Nanobody substitutions against a Subtercola DUF1697 protein

The nanobody covered a largely nonpolar surface of a DUF1697 domain-containing protein from Subtercola, made up of strand residues and the loops and helices around them. All structures and outcomes here came from computation, and no affinity was measured.

Target sequence: MPQHVYVGLVRGINVGTANQVGMNDFRGVFETLGYTEVKTLLRSGNVVFSAAHPLTAADVAAIEKRFTQVAEFSAHFVILSGADFLEITDENPLLAVATDPSRLVVAYLPATSDARAALTSTSLTIPDPDSVSPDVLAVGPRAVYVWCPNGISKSTVPPSFWRQLGPAYTARNVNTAAKLAALVRARL

Starting nanobody: QVQLVESGGGLVQAGGSLRLSCVVSGSNLEKLSMGWYRQAPGKQRELVAAILSSGDTNYVDSVKGRFTISKDNAKKTVYLQMNSLKPEDTADYFCNLLGLRRSGGAVWGQGTQVTVSS

The predicted pose of the binder on its target:
Amino acid sequence: MPQHVYVGLVRGINVGTANQVGMNDFRGVFETLGYTEVKTLLRSGNVVFSAAHPLTAADVAAIEKRFTQVAEFSAHFVILSGADFLEITDENPLLAVATDPSRLVVAYLPATSDARAALTSTSLTIPDPDSVSPDVLAVGPRAVYVWCPNGISKSTVPPSFWRQLGPAYTARNVNTAAKLAALVRARL
Amino acid sequence: QVQLVESGGGLVQAGGSLRLSCVVSGSNLEKLSMGWYRQAPGKQRELVAAILSSGDTNYVDSVKGRFTISKDNAKKTVYLQMNSLKPEDTADYFCNLLGLRRSGGAVWGQGTQVTVSS
Repeated sequence: MPQHVYVGLVRGINVGTANQVGMNDFRGVFETLGYTEVKTLLRSGNVVFSAAHPLTAADVAAIEKRFTQVAEFSAHFVILSGADFLEITDENPLLAVATDPSRLVVAYLPATSDARAALTSTSLTIPDPDSVSPDVLAVGPRAVYVWCPNGISKSTVPPSFWRQLGPAYTARNVNTAAKLAALVRARL
Repeated sequence: QVQLVESGGGLVQAGGSLRLSCVVSGSNLEKLSMGWYRQAPGKQRELVAAILSSGDTNYVDSVKGRFTISKDNAKKTVYLQMNSLKPEDTADYFCNLLGLRRSGGAVWGQGTQVTVSS
């Protein structure tokens, strides 16, 4: 039976004192739902796992429901097939220009037609490049990429841009994305 | 809206040099991060060189050491100095902002053709 490799990302956990969840509990969300080869990375909500069948929207909802039961707070997950995750990560148009991978960010969106349509919509308001300088913003068909030369916490990309992407996008720097990609590649 | 006019392309023998120019209007070039891109027939447009608003430059491996990107804020112009040209450098060359537009986005100039003969 072929296994299907997935990457799961959630934002806003274990930052400061709020929304704490232990990594054993986080891993358990996936294991109790029957997923296998579950590996978490860091404490920021990254997981690689295997499924016996391709995941559906209902499967993502079940993951989120189980997470809420375990963590006692809600979060949206970005769940991507391993192949999609690698393509999005490898397609980063700013890799050639960024000298510090900890300051180059990929914002992943859910693998839904609505999320993908948000990035291609003519109604998406993209900030003027002057207004986000020195940051560099690249909007791809499946993700958003930002070079933040002053660090992610000092990004000049306005919150109004991010609100257009909905509540579920999740950002990681390229160091973390590369580590996840290595875990995915080892399983393909 | 940022407007871009490329020039300086032409026919050159392998080993030769060309300097491309890109006049940038409609925005403050000093604050912009800019790239030179190229597109060979039947291939996708690819970034070749970048100059960030900080002045830092970056190059793809295939042109590193041969191409130099620079800018003159007073002349509102971005340059690509291309030395030691090879036939595989033959392409249409375009300048644009780094990163803001999806492939096929609306803010491309006409480009300038570079043909390198062996």

Numbering runs sequentially along each chain rather than by an antibody scheme. Every substitution was made in the binder, on the best design so far, and judged against that design.

1. Glycine was put in place of Ser33, a CDR1 residue that only grazed the target's Val136. The variant underperformed heavily in silico and had no reliable pose. So faint a contact did not explain the loss; serine may have helped hold the loop's shape.

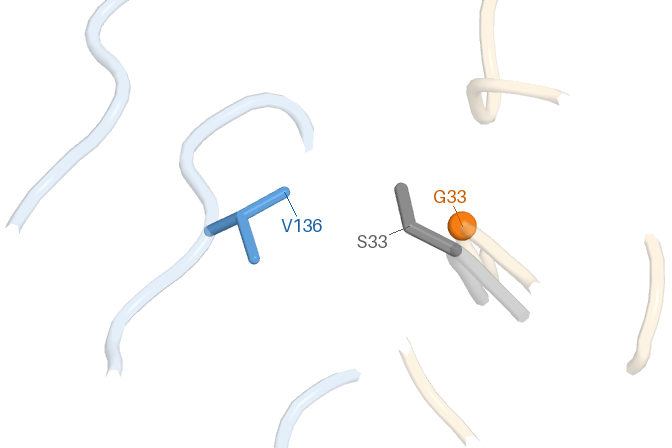
Glycine in place of Ser33 near target Val136, with the old side chain gray, the new residue orange and the target blue. Here and below, any dashes link polar atoms that lie close in one sampled model; the text goes by what most predictions agree on, which may be fewer bonds.

2. In CDR3, glycine went in place of Leu100, which had brushed the target's Ile126, Pro129 and Leu137. This outperformed the starting design in silico and was carried forward. Gly100 formed backbone-to-backbone hydrogen bonds with target Leu137 and Val139, while binder Arg102 stopped packing on Val139. Removing the side chain probably let the loop pair with the target's strand.

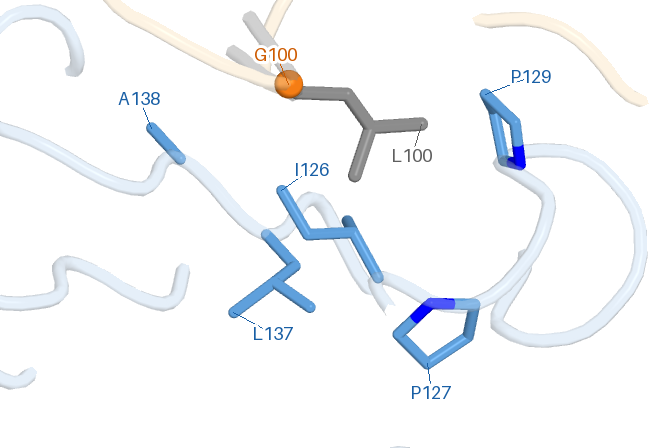
Glycine in place of Leu100, with target Ile126, Pro129 and Leu137.

3. Lysine was tried in place of Leu32, which lay against the target's Pro129 and Asp130 from CDR1. In silico it underperformed by a wide margin, and the complex could not be modelled with confidence. Despite the nearby aspartate, a charged chain was probably a poor replacement for leucine's nonpolar fit against proline.

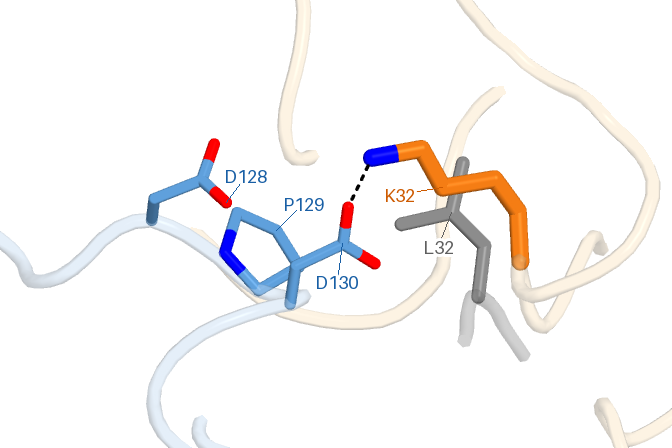
Lysine in place of Leu32, with target Pro129 and Asp130.

4. This round put arginine in place of Gly99, a CDR3 residue in light contact with the target's Leu94, Val136, Leu137 and Ala138. The design underperformed severely in silico. No dependable pose emerged, perhaps because there was no room for a long side chain so close to the strand.

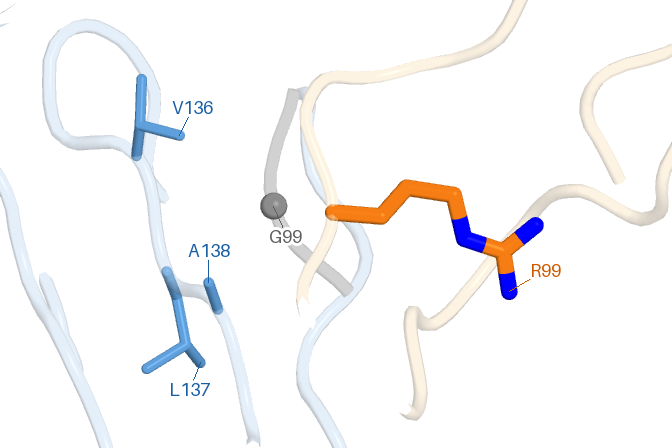
Arginine in place of Gly99, with target Val136, Leu137 and Ala138.

5. Valine was put in place of Ser33, at the edge of the target's Val136. It underperformed greatly in silico, leaving the binder's placement uncertain. Pairing two nonpolar residues might have seemed attractive, but valine's branch may have crowded a site that suited serine.

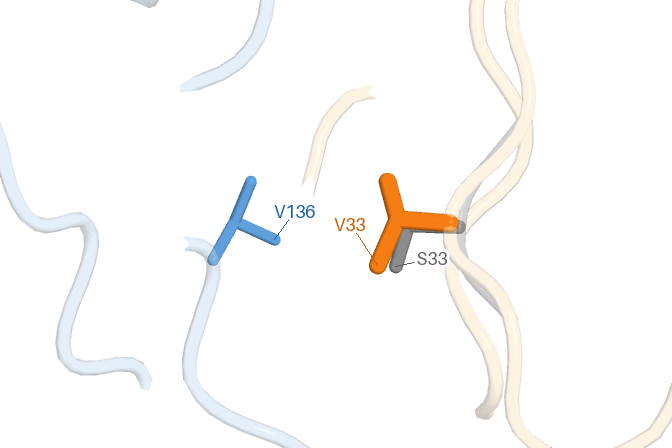
Valine in place of Ser33, laid onto the earlier pose beside target Val136.

6. Next came leucine in place of Ser33, with its marginal contact to target Val136. The result underperformed sharply in silico and gave no trustworthy pose. With both smaller and larger residues faring badly, serine's particular size or its hydroxyl seemed to matter.

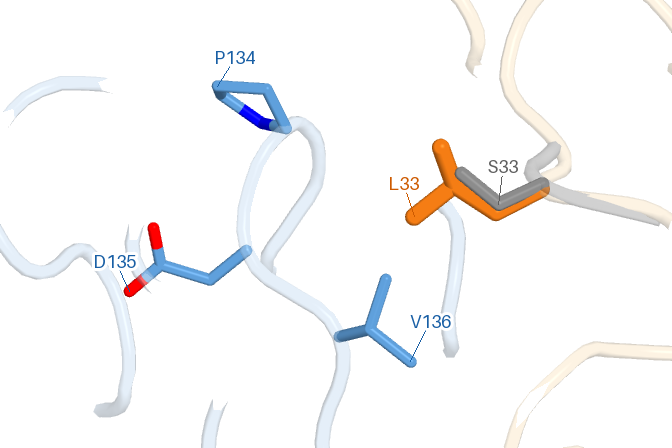
Leucine in place of Ser33, with target Pro134, Asp135 and Val136.

7. Three substitutions came together: valine in place of Ser27, isoleucine in place of Gly99 and valine in place of Gly100. Ser27 in CDR1 had hydrogen-bonded to the target's Asp130, Gly99 had skimmed the target's strand, and Gly100 had bonded to its backbone. The combination underperformed heavily in silico, with no reliable pose. The missing hydroxyl and the added CDR3 bulk were both plausible causes.

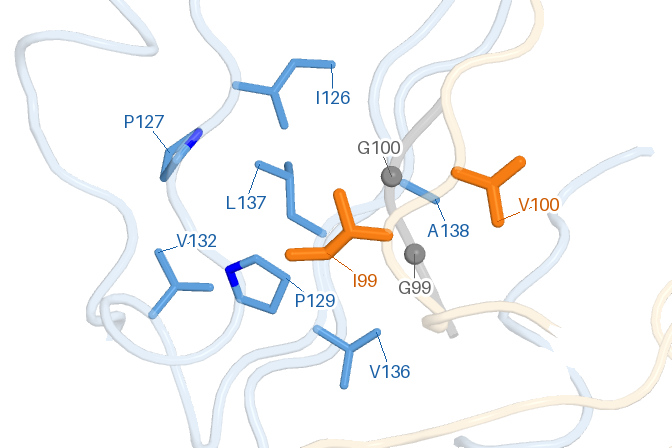
Isoleucine and valine in place of Gly99 and Gly100, with target Pro129, Val136 and Leu137.

8. CDR3 received valine in place of Gly100, tryptophan in place of Arg102 and phenylalanine in place of Ser103. Gly100 had bonded through its backbone to target Leu137 and Val139, Arg102 likewise to Val139, and Ser103 had rested on target Pro93. In silico the set underperformed. Trp102 packed against the target's Pro93, Gly140 and Pro141, and Phe103 against its Thr120 and Pro141, but Val100 only brushed Val139. The new packing apparently could not make up for the lost backbone bonds.

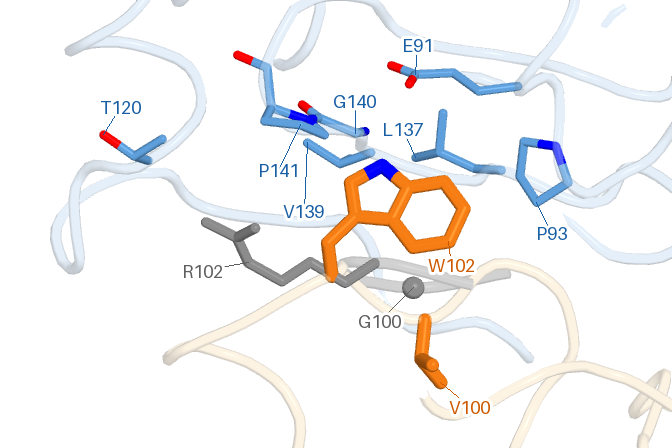
Tryptophan in place of Arg102 and valine in place of Gly100, with target Pro93, Val139 and Pro141.

9. Lysine went in place of Arg101, a CDR3 residue that hydrogen-bonded to the backbone of target Leu119 and Ser121 and lay against target Ile126. The variant underperformed drastically in silico and could not be placed confidently. Positive charge alone seemed insufficient: arginine's broad guanidinium group can bridge several carbonyls in a way lysine cannot easily copy.

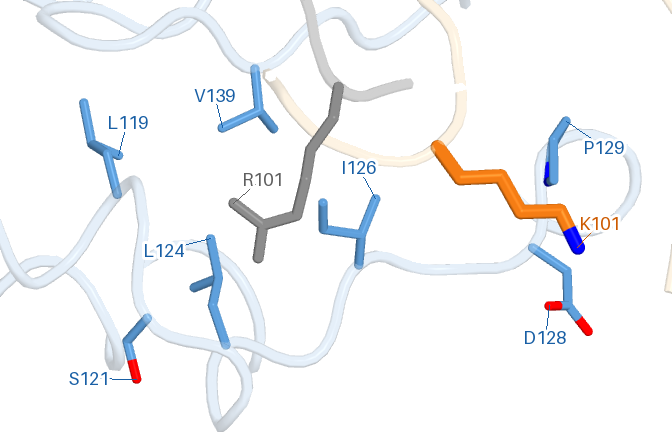
Lysine in place of Arg101, laid onto the earlier pose with target Leu119, Ser121 and Ile126.

10. Isoleucine in place of Gly99, which skimmed target Leu94 and Val136 to Ala138, was now tested alone. It underperformed severely in silico, without a dependable pose. This substitution could therefore have accounted for round 7 by itself. Charged and nonpolar replacements fared alike, suggesting a need for glycine's smallness or flexibility.

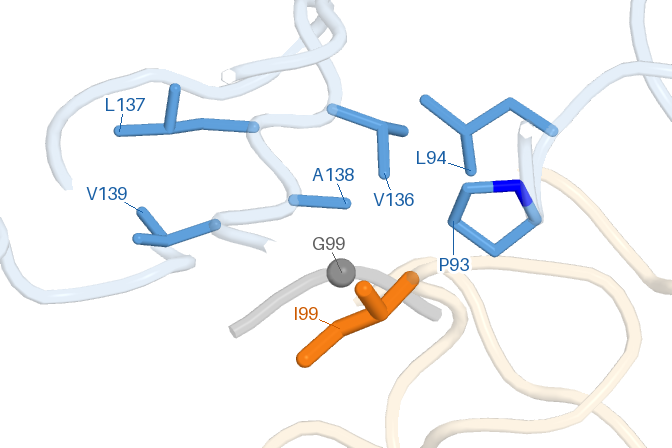
Isoleucine in place of Gly99, laid onto the earlier pose with target Leu94, Val136 and Ala138.

11. This round combined tyrosine in place of Arg102, glycine in place of Ser103 and lysine in place of Gly104. Arg102 had bonded to the backbone of target Val139, Ser103 had touched target Pro93, and Gly104 had no lasting contact. Together they outperformed the best design so far in silico, and all three were kept. Tyr102 retained the backbone bond and packed on Pro93, while Gly103 and Lys104 made no stable contact, and binder Leu98 loosened from target Val97. An aromatic ring suits a proline surface, though no single substitution could be credited.

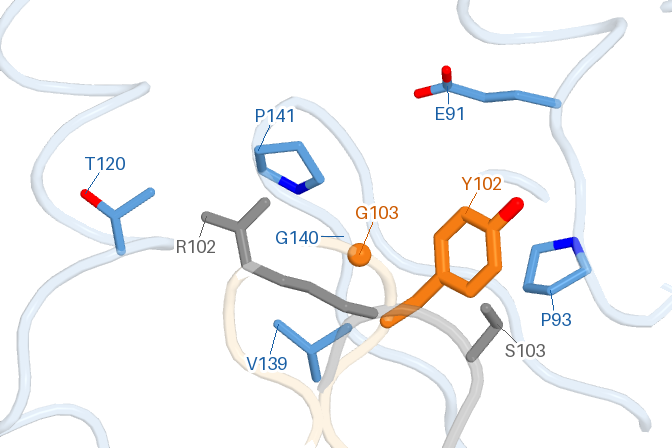
Tyrosine and glycine in place of Arg102 and Ser103, with target Pro93, Val139 and Pro141.

12. Leucine was restored in place of Gly100, whose backbone bonded to target Leu137 and Val139. The reversal underperformed in silico. Leu100 merely brushed target Leu137, Ala138 and Val139, supporting the idea that a side chain here obstructed backbone pairing.

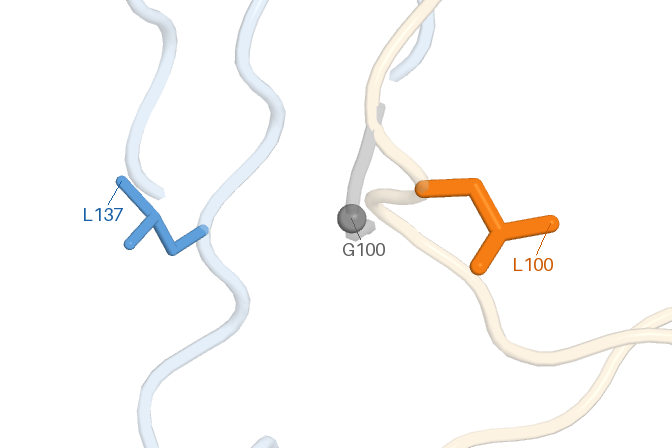
Leucine in place of Gly100, beside target Leu137.

13. The binder took leucine in place of Lys31, valine in place of Leu32 and, in CDR2, isoleucine in place of Ser53. Lys31 had touched target Asp130, Leu32 had covered target Pro129 and Asp130, and both Lys31's backbone and Ser53 had hydrogen-bonded to target Ser133. The trio underperformed greatly in silico. The packing persisted and Ile53 leaned on Ser133, but both hydrogen bonds vanished. This polar patch probably needed polar partners, although the individual effects were not separated.

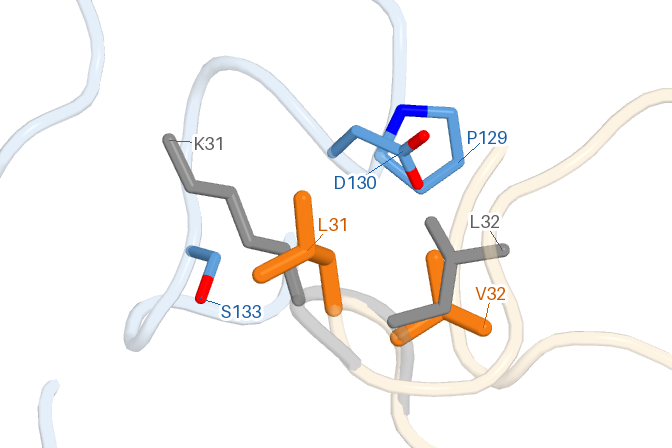
Leucine and valine in place of Lys31 and Leu32, with target Pro129, Asp130 and Ser133.

14. Serine was put in place of Glu30, a CDR1 residue without a stable target contact. The design performed about equally in silico and was not adopted. Ser30 also stayed clear of the target, which probably explained the tolerance. Binder Tyr102 gained packing on target Ala138, Val139 and Gly140, to no evident benefit.

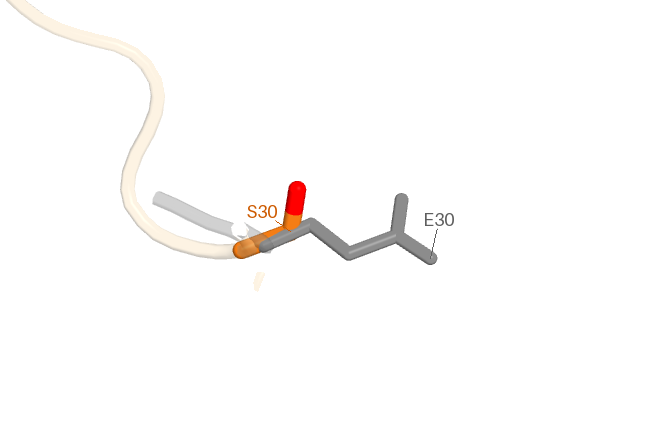
Serine in place of Glu30, with no target residue close enough to draw.

15. CDR3 was given leucine in place of Gly100, proline in place of Arg101 and serine in place of Gly103. Gly100 had paired with the target's strand, Arg101 had engaged target Leu119, Ser121 and Ile126, and Gly103 had no lasting contact. In silico this underperformed by a wide margin. Ser103 bonded to the backbone of target Val139, but Leu100 only grazed target Leu137 and Pro101 held nothing. Losing two neighbouring anchors likely outweighed the new bond.

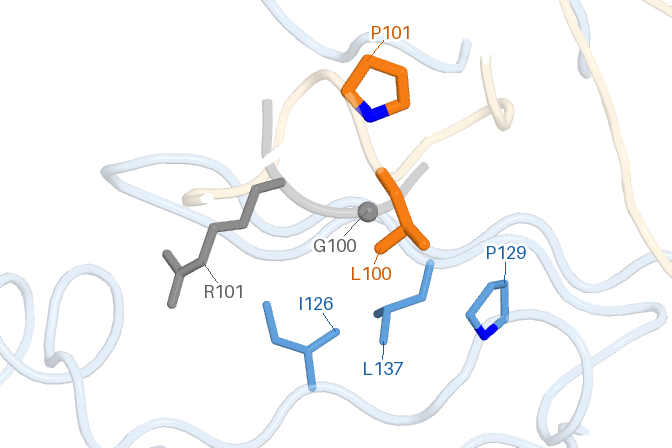
Proline and leucine in place of Arg101 and Gly100, with the old binder laid onto the new pose near target Ile126, Pro129 and Leu137.

16. Phenylalanine went in place of Ser33, which lightly touched target Val136. It underperformed heavily in silico. The ring packed against target Pro134 and Val136, and binder Asn58 reached target Ala96, but binder Ser53 lost its hydrogen bond to target Ser133. The added bulk may have disturbed the neighbouring fit.

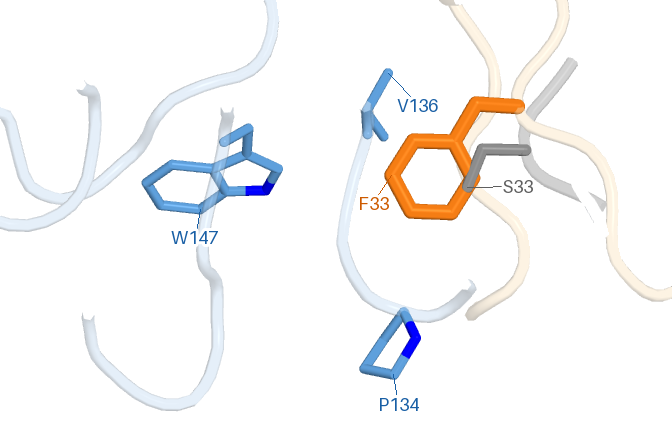
Phenylalanine in place of Ser33, with target Pro134, Val136 and Trp147.

17. Valine was tried in place of Leu98, a CDR3 residue then in faint contact with the target's Val97 and Val136. The variant underperformed sharply in silico. Val98 packed on both valines, so the contacts did not explain the result; branching close to the backbone may have altered the loop.

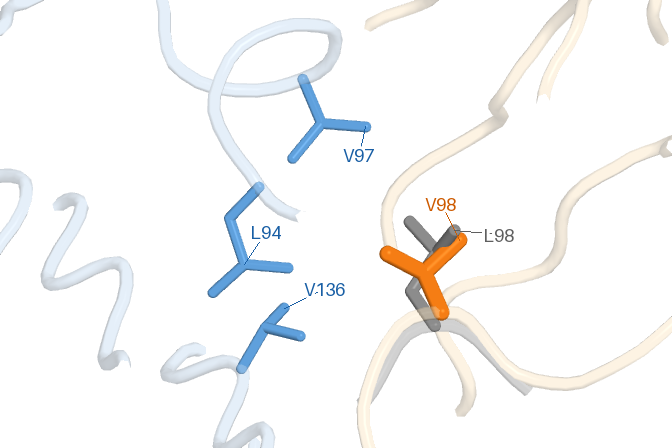
Valine in place of Leu98, with target Leu94, Val97 and Val136.

18. Arginine was put in place of Ala106, which had no lasting target contact in CDR3. This outperformed the best design so far in silico and was kept. Arg106 made no stable contact either, although binder Tyr102 gained packing on target Ala138. The benefit may have been indirect, through the loop's shape.

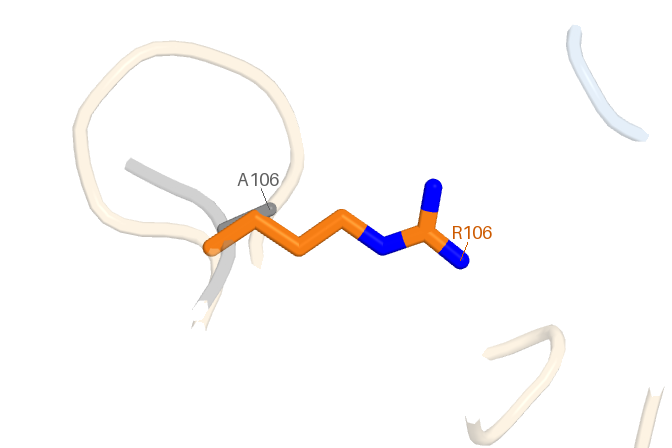
Arginine in place of Ala106, with no target residue close enough to draw.

The best design overall carried Gly100, Tyr102, Gly103, Lys104 and Arg106, all in CDR3. It far outperformed the starting nanobody in silico, and its interface was predicted with confidence.

Final nanobody: QVQLVESGGGLVQAGGSLRLSCVVSGSNLEKLSMGWYRQAPGKQRELVAAILSSGDTNYVDSVKGRFTISKDNAKKTVYLQMNSLKPEDTADYFCNLLGGRYGKGRVWGQGTQVTVSS

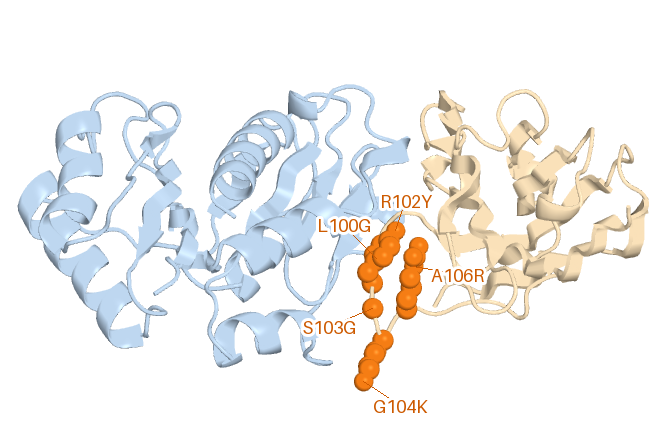
The final complex, with the target pale blue, the binder pale orange and the side chains that differ from the start as orange spheres.

The predictions favored a CDR3 lying close along the target's strand. That meant glycine at binder positions 99 and 100, with backbone bonds from Gly100 and Tyr102 to target Leu137 and Val139. Binder position 101 called for arginine to reach the backbone of target Leu119 and Ser121. Tyrosine at 102 suited target Pro93, though it was only tested alongside other substitutions.

Elsewhere, the models favored leucine at binder position 32 against target Pro129, leucine at 98 near target Val97, and serine at 33. The binder's Ser27, Lys31 and Ser53 supplied polar contacts to target Asp130 and Ser133, but were never varied singly. The predictions argued against bulk at binder positions 33, 99 and 100, against assuming that similar residues were interchangeable, and against trading hydrogen bonds for extra nonpolar contact.